Substitutions in a helical minibinder against a response regulatory domain-containing protein

The target is a response regulatory domain-containing protein from an Acidobacteriota bacterium, and the binder is a minibinder of 68 residues.

Target sequence: MPRKILVVEDNDMNMQLVEFLLEEGGYDIVKAASGEEALAITREGETAPDLILMDIHLPGMDGLSVVREMKTNERTRRIPILALTAHAMRGDKDRFLEAGCDGYISKPIDVKTFISSIEQYLA

Starting design: MSKEEEEEEEEAIREMMRRILELIRILKEIAKRAKSEEEKIIAQELEDALARLLKFLVQYWMERRERQ

Co-folded model of the target and the binder:
């Protein structure tokens, strides 16, 4: 079975680009447009994703708060989480790691390197 | 336009997106192995242009699916 990636992103264009790249990379995708939807999917899903791409700047619920909750939940705490962020200012990396993110990917998505960036976190 | 014709166009657009992604990968290798600075610059410029085209086609493909 293909590896499954949960993508949490509210922007339709960004989601479509990510979906295309992941499908061409051989992955199955589960989509969430909000932190609340992402949490519901991980609590109710019969199969857990192998990796989570989390837009940190979601409307409503803070993306890092979603990461913290996932990392305290036994169903999700071992799943690698990569932050999607438009800017990684000095100190932002520490915030992502402290919340429990395993790494980050800068926006805009670089179509040339996106898949190889993710592959490092998939065993 | 018939349903069959719409499906054929959508698949053609998706196939074009796939081919463009492959060209980007090839140009990245060409730029990496380039022996002259001119050759490297041209390959990188083509990579960037194709990346912009891919993003445009993704948006175009998305908009066509939404109208159906």
């Amino acid at each position: 079975m293909p590896r499954k990636i949960l993508v949490v992103e509210d922007n339709d264009m960004n989601m479509q680009l990510v979906e295309f790249l992941l499908e061409e990379g051989g992955y199955d995708i589960v989509k969430a447009a909000s932190g609340e939807e992402a949490l519901a999917i991980t609590r109710e899903g019969e199969t857990a994703p192998d990796l989570i791409l989390m837009d940190i700047h979601l409307p409503g619920m803070d993306g890092l708060s979603v990461v913290r909750e996932m990392k305290t939940n036994e169903r999700t705490r071992r799943i690698p989480i990569l932050a999607l962020t438009a800017h990684a200012m000095r100190g932002d990396k520490d915030r992502f790691l402290e919340a429990g993110c395993d790494g980050y990917i800068s926006k805009p998505i670089d179509v040339k390197t996106f898949i190889s960036s993710i592959e490092q976190y998939l065993a | 336009m018939s349903k069959e014709e719409e499906e054929e166009e959508e698949e053609a657009i998706r196939e074009m997106m796939r081919r463009i992604l492959e060209l980007i990968r090839i140009l990245k290798e060409i730029a990496k192995r380039a022996k002259s600075e001119e050759e490297k610059i041209i390959a990188q410029e083509l990579e960037d242009a194709l990346a912009r085209l891919l993003k445009f086609l993704v948006q175009y493909w998305m908009e066509r699916r939404e109208r159906q």

Every structure and every effect on binding described here is computed, read from how a structure prediction model judges the interface, and none has been measured.

The first round makes one substitution, K55I, in helix 2 of the binder. In the starting design, which serves as the first template, binder Lys55 lies against target Leu17 and its side chain hydrogen-bonds to the backbone of target Ile109. The thing to know about K55I is that it is predicted to strengthen the interaction with the target, by a plain margin, and the variant becomes the template. Ile55 keeps the contact with Leu17 but has no means of making the hydrogen bond, and binder Glu47 loses its contact with target Lys112. A likely reason for the gain is that a nonpolar side chain suits Leu17 better than a charged one, enough to outweigh both losses.

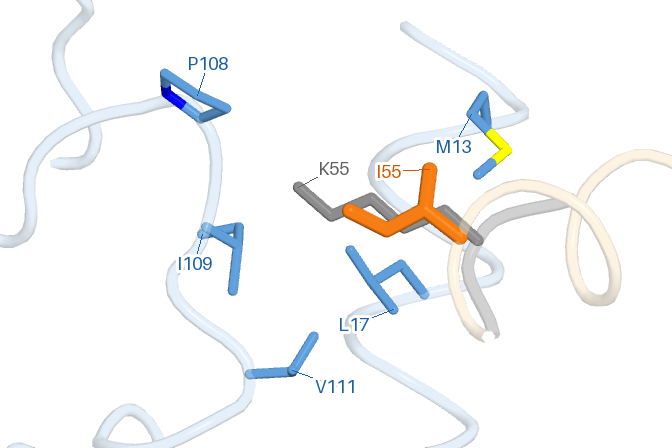
Close-up of K55I, with the old side chain in gray, the new one in orange and target residues Met13, Leu17, Pro108, Ile109 and Val111 in blue. Dashes in these pictures mark polar contacts in a single prediction; some don't hold up in repeat predictions, and the text doesn't count them.

The second round turns to helix 1 with E6V, which exchanges an acidic side chain for a small nonpolar one. Glu6 has no lasting contact with the target in the template. The call for E6V is that predicted binding is flat, and the template stays as it was. Val6 finds no steady partner on the target either. The likely reading is that position 6 lies outside the interface, so that even a change of charge there goes unnoticed by the target.

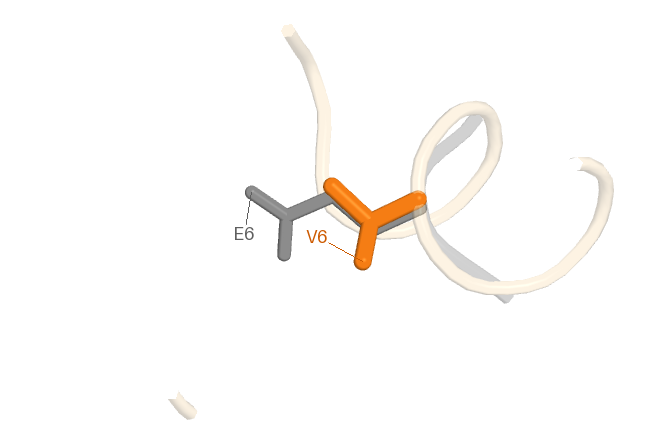
Close-up of E6V, with no target residue close enough to be drawn.

The third round combines three substitutions in helix 1: R14K, K28M and R33K. Arg14 lies against target Phe20 and forms salt bridges with target Glu23 and Glu24. Lys28 reaches the backbone of target Lys112 with a side-chain hydrogen bond, while Arg33 has no steady contact. In this binder, R14K, K28M and R33K together are predicted to boost binding, again plainly, and the triple variant is the new template. Lys14 retains only the salt bridge with Glu23, Met28 now rests against Lys112, and Lys33 remains without a partner. Elsewhere, binder Glu47 regains its contact with Lys112 and adds a salt bridge to it. One plausible contribution is the removal of a positive charge at position 28, close to the positively charged Lys112, but the three substitutions are not separated and none can be credited alone.

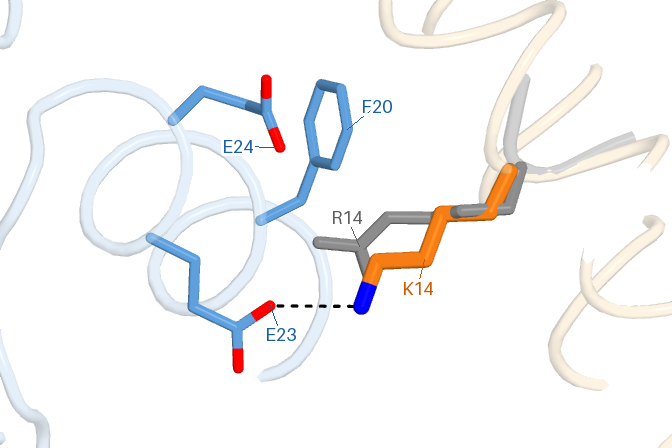
Close-up of R14K, with target residues Phe20, Glu23 and Glu24.

The fourth round alters helix 2 at three places: A51W, Q59L and M62T. Ala51 only grazes target Val111, Gln59 touches target Met13, and Met62 covers target Asp12, Met13 and Gln16. If A51W, Q59L and M62T were made, binding of this binder to the target would probably be badly compromised, so the template is kept. The model places the binder differently on the target. Trp51 now contacts Leu17, Phe20, Leu21 and Val111, Leu59 moves to Pro108, and Thr62 hydrogen-bonds to Asn11. The large indole of Trp51 probably cannot fit where a small alanine sat without displacing the helix, though the other two substitutions may share the blame. The many new contacts of the tryptophan do not rescue the prediction.

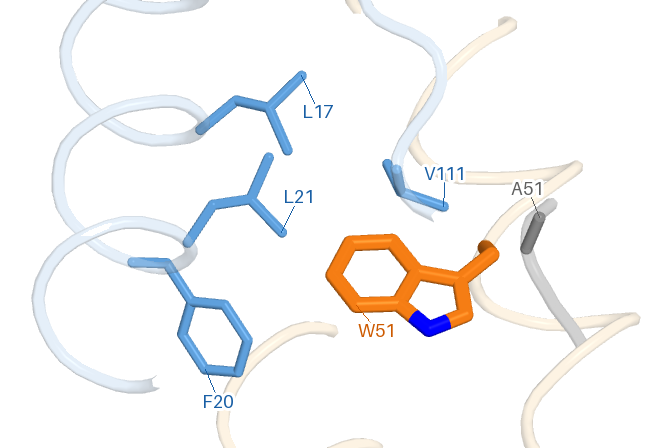
Close-up of A51W, with target residues Leu17, Phe20, Leu21 and Val111.

The fifth round makes L21Y and I24N in helix 1 and I55K in helix 2, the last of which restores the lysine of the starting design. Leu21 sits among target Phe20, Leu21 and Glu24, Ile24 lies against target Lys112, and Ile55 against target Leu17. The thing to know about L21Y, I24N and I55K is that together they are predicted to weaken the interaction with the target severely, and the template does not change. The model no longer settles on a dependable placement of the binder, so there are no new contacts to interpret. All three substitutions bring polar groups to positions that were purely nonpolar, which may well be the common cause, but the share of each is unknown.

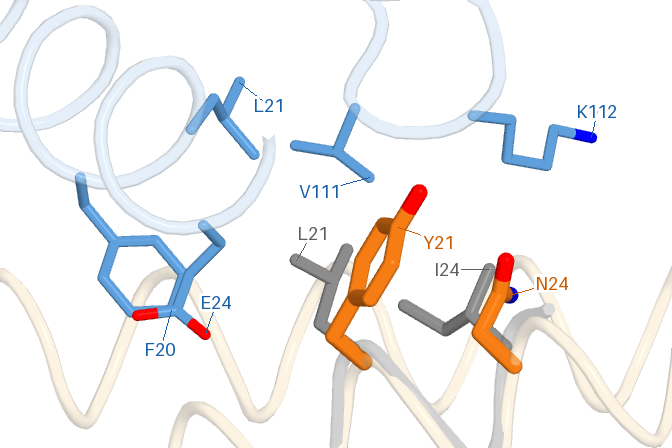
Close-up of L21Y and I24N, the variant laid onto the earlier design's pose, with target residues Phe20, Leu21, Glu24, Val111 and Lys112.

The sixth round joins M28Y in helix 1 to L54V and V58F in helix 2. Met28 lies against target Lys112, Leu54 touches target Phe20 and Val111, and Val58 fills the space beside target Met13, Gln16 and Leu17. The call for M28Y, L54V and V58F is that predicted binding is down, and the template stands. Phe58 keeps all three of its neighbors, but Val54 no longer reaches Phe20 and Tyr28 has no steady contact. Binder Lys14 loses its salt bridge with Glu23, while Ile24 and Glu47 lose their contacts with Lys112. Leu21 and Ile55 gain Val111, and Ala51 gains Lys112. The shorter side chain at position 54 may explain the lost contact with Phe20; the rest cannot be assigned to a single substitution.

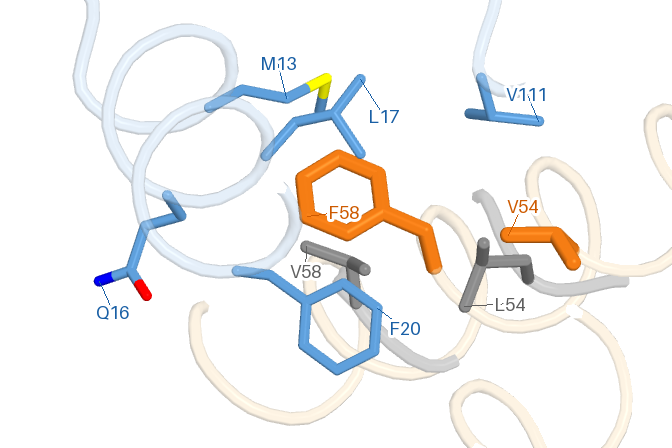
Close-up of V58F and L54V, with target residues Met13, Gln16, Leu17, Phe20 and Val111.

The seventh round changes helix 2 with E47R, I55L and W61F. Glu47 both touches target Lys112 and forms a salt bridge with it, Ile55 lies against target Leu17, and Trp61 covers target Gln16. In this binder, E47R, I55L and W61F are predicted to reduce binding by a large margin, and the template is retained. As in the fifth round, no trustworthy placement emerges, so the fate of each contact is unknown. The most evident liability is Arg47, which would set a positive charge near Lys112 where a negative one had been. Whether leucine at 55 or phenylalanine at 61 does harm of its own cannot be told.

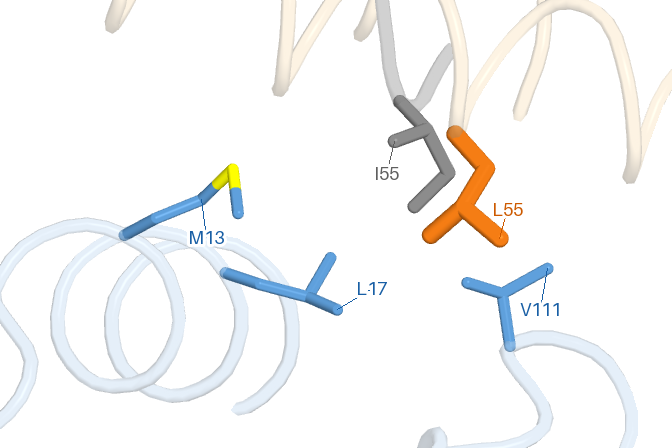
Close-up of I55L, with target residues Met13, Leu17 and Val111.

The eighth round is the single substitution L50A in helix 2. Leu50 has no steady contact with the target. If L50A were made, binding of this binder to the target would probably be compromised, to a plain degree, and the template is unchanged. Ala50 makes no target contact either, so the interface does not explain the loss. It may be that the larger nonpolar side chain helps to hold the binder's own helices together, a role that alanine would fill poorly.

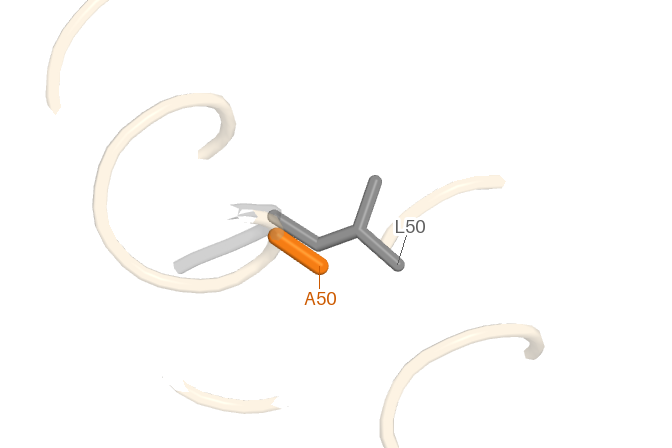
Close-up of L50A, with no target residue close enough to be drawn.

The ninth round pairs M28F in helix 1 with I55H in helix 2. Met28 rests against target Lys112 and Ile55 against target Leu17. The thing to know about M28F and I55H is that the pair is predicted to weaken the interaction with the target greatly, and the template remains. Yet Phe28 still touches Lys112 and adds Thr113, and His55 still touches Leu17. The contacts therefore do not account for the result. A polar ring beside the nonpolar Leu17 is one possible cost, but the pair is not separated.

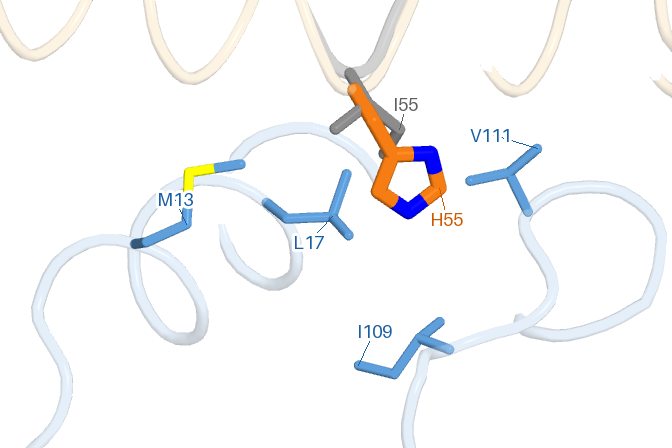
Close-up of I55H, with target residues Met13, Leu17, Ile109 and Val111.

The tenth round makes two small changes in helix 2, E47D and D48N. Glu47 touches target Lys112 and forms a salt bridge with it, and Asp48 forms a second salt bridge with the same lysine. The call for E47D and D48N is that predicted binding is sharply down, and the template is not replaced. Asp47 still touches Lys112 but without the salt bridge, and Asn48 offers a hydrogen bond in place of its own. Binder Arg65 gains a hydrogen bond to target Gln16, which evidently does not compensate. The likely cause is the loss of both charge pairings with Lys112, since aspartate is shorter than glutamate and asparagine is neutral.

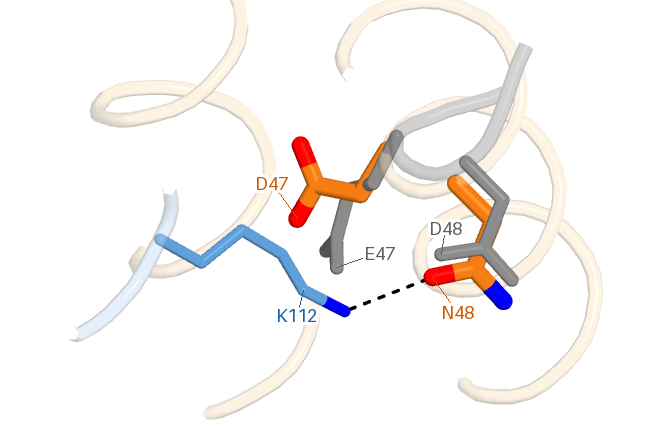
Close-up of E47D and D48N, with target residue Lys112.

The eleventh round is M62H alone, in helix 2. Met62 covers target Asp12, Met13 and Gln16. In this binder, M62H is predicted to reduce binding plainly, and the template holds. His62 keeps Asp12 and Met13 and now hydrogen-bonds to Gln16, but binder Val58 and Trp61 both lose their contacts with that glutamine. The polar ring probably gains less from its hydrogen bond than the binder gives up in nonpolar cover around it.

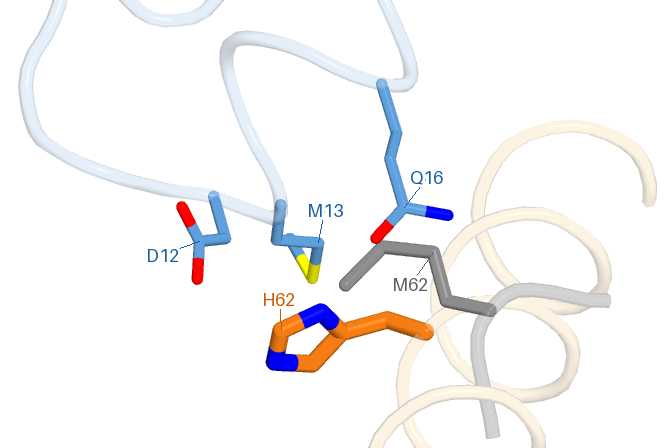
Close-up of M62H, with target residues Asp12, Met13 and Gln16.

The twelfth round makes R18K and M28E in helix 1. Arg18 lies against target Phe20 and Glu24 and forms a salt bridge with the latter, while Met28 rests against target Lys112. If R18K and M28E were made, binding of this binder to the target would probably be compromised, again plainly, so the template carries on. Lys18 still touches both residues but loses the salt bridge, and Glu28 only skims Lys112. Binder Ile24 also loses its contact with Lys112. An opposite charge at position 28 might have been expected to suit the lysine, but no salt bridge forms, and the lost pairing with Glu24 is a likely part of the cost.

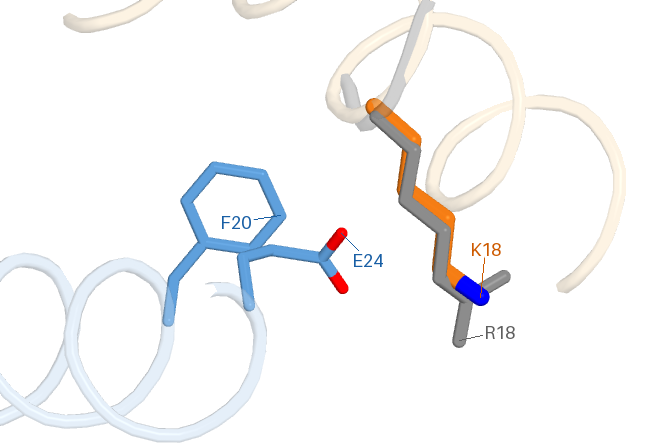
Close-up of R18K, with target residues Phe20 and Glu24.

The thirteenth round brings together E47D, D48Y and M62L in helix 2. Glu47 and Asp48 each hold target Lys112 by a salt bridge, Glu47 also touching it, and Met62 covers target Asp12, Met13 and Gln16. The thing to know about E47D, D48Y and M62L is that the set is predicted to weaken the interaction with the target, by a plain margin, and the template is kept. Leu62 preserves all three contacts of the methionine, and binder Ile55 gains Met13. Asp47 touches Lys112 without a salt bridge, however, and Tyr48 has no steady partner. The missing charge pairings are again the likely cause, as in the tenth round.

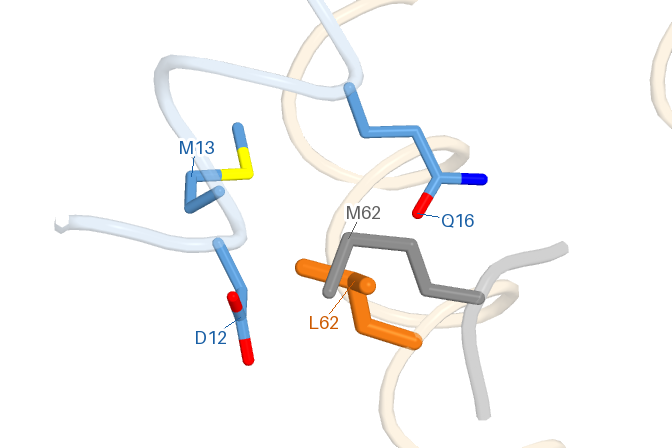
Close-up of M62L, with target residues Asp12, Met13 and Gln16.

The fourteenth round makes Q44E and M62V, both in helix 2. Gln44 has no steady contact with the target, and Met62 covers target Asp12, Met13 and Gln16. The call for Q44E and M62V is that predicted binding is up, by a plain margin, and the double variant becomes the template. Glu44 remains without a partner. Val62 keeps Asp12 and Gln16 but gives up Met13, which binder Ile55 now touches, and binder Arg65 gains a hydrogen bond to Gln16. The smaller valine may leave room for this rearrangement, but similar gains accompany losing variants in earlier rounds, so they do not prove the cause, and the two substitutions are not separated.

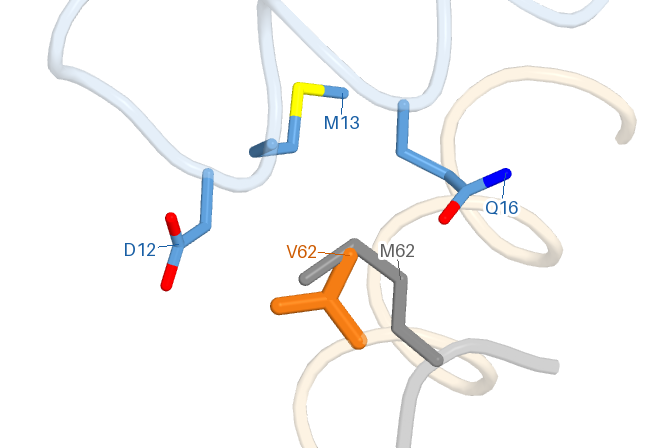
Close-up of M62V, with target residues Asp12, Met13 and Gln16.

The fifteenth round makes K14D and M28N in helix 1. Lys14 forms a salt bridge with target Glu23, and Met28 rests against target Lys112. In this binder, K14D and M28N are predicted to reduce binding by a large margin, and the template is not changed. Asp14 does little more than brush Phe20, Asn28 has no steady contact, and binder Arg18 loses its salt bridge with Glu24. A negative charge facing the acidic Glu23 and Glu24 probably repels them, while the polar Asn28 may add to the damage.

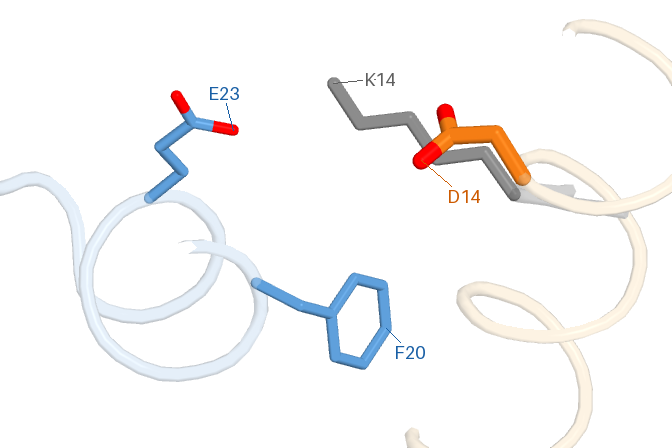
Close-up of K14D, with target residues Phe20 and Glu23.

The sixteenth round makes M1P and Q68L in the loops at the two ends of the binder and M16L in helix 1. None of Met1, Met16 and Gln68 has a steady contact with the target. If M1P, M16L and Q68L were made, binding of this binder to the target would probably be untouched, and the template is kept. Pro1, Leu16 and Leu68 likewise find no target partner, which fits the absence of an effect.

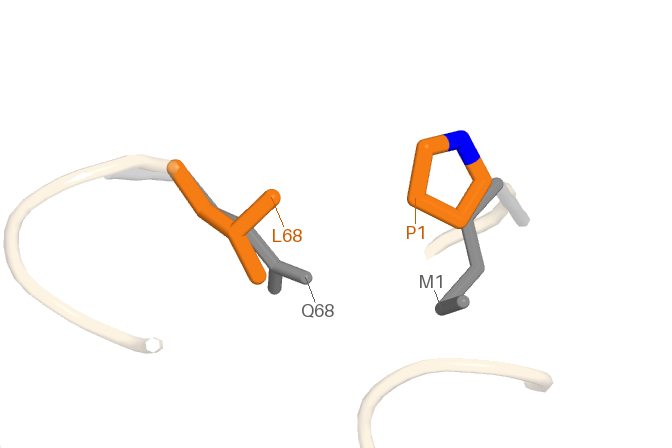
Close-up of M1P and Q68L, with no target residue close enough to be drawn.

The best design overall is therefore the template set in the fourteenth round, which carries K55I, R14K, K28M, R33K, Q44E and M62V. Its binding is predicted to be far better than that of the starting design.

Final design: MSKEEEEEEEEAIKEMMRRILELIRILMEIAKKAKSEEEKIIAEELEDALARLLIFLVQYWVERRERQ

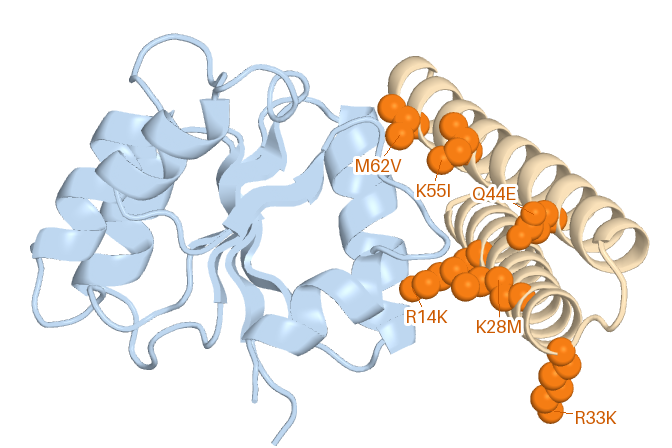
The whole final complex, with the target in pale blue, the binder in pale orange and the side chains that differ from the start as orange spheres.

Taken together, the predictions favor a binder that matches a nonpolar strip on this target and the charges at its edges. On helix 1, positions 14 and 18 call for basic side chains facing target Glu23 and Glu24, with arginine apparently the better choice at 18. Leu21 and Ile24 are best left nonpolar, and methionine is the favored residue at 28, although every test there came with other substitutions. On helix 2, Glu47 and Asp48 should both stay acidic to hold Lys112. Position 55, beside Leu17, favors isoleucine over lysine; leucine and histidine appear only in losing combinations. Leu54 and Val58 supply further nonpolar cover, and at 62 a compact valine is favored, while histidine is predicted to cost binding. What to avoid is a polar group in the nonpolar strip, a bulky ring at 51, a basic residue at 47 and an acidic one at 14. Leu50 deserves to be kept even though it never touches the target, whereas position 6 and the chain ends appear free to vary.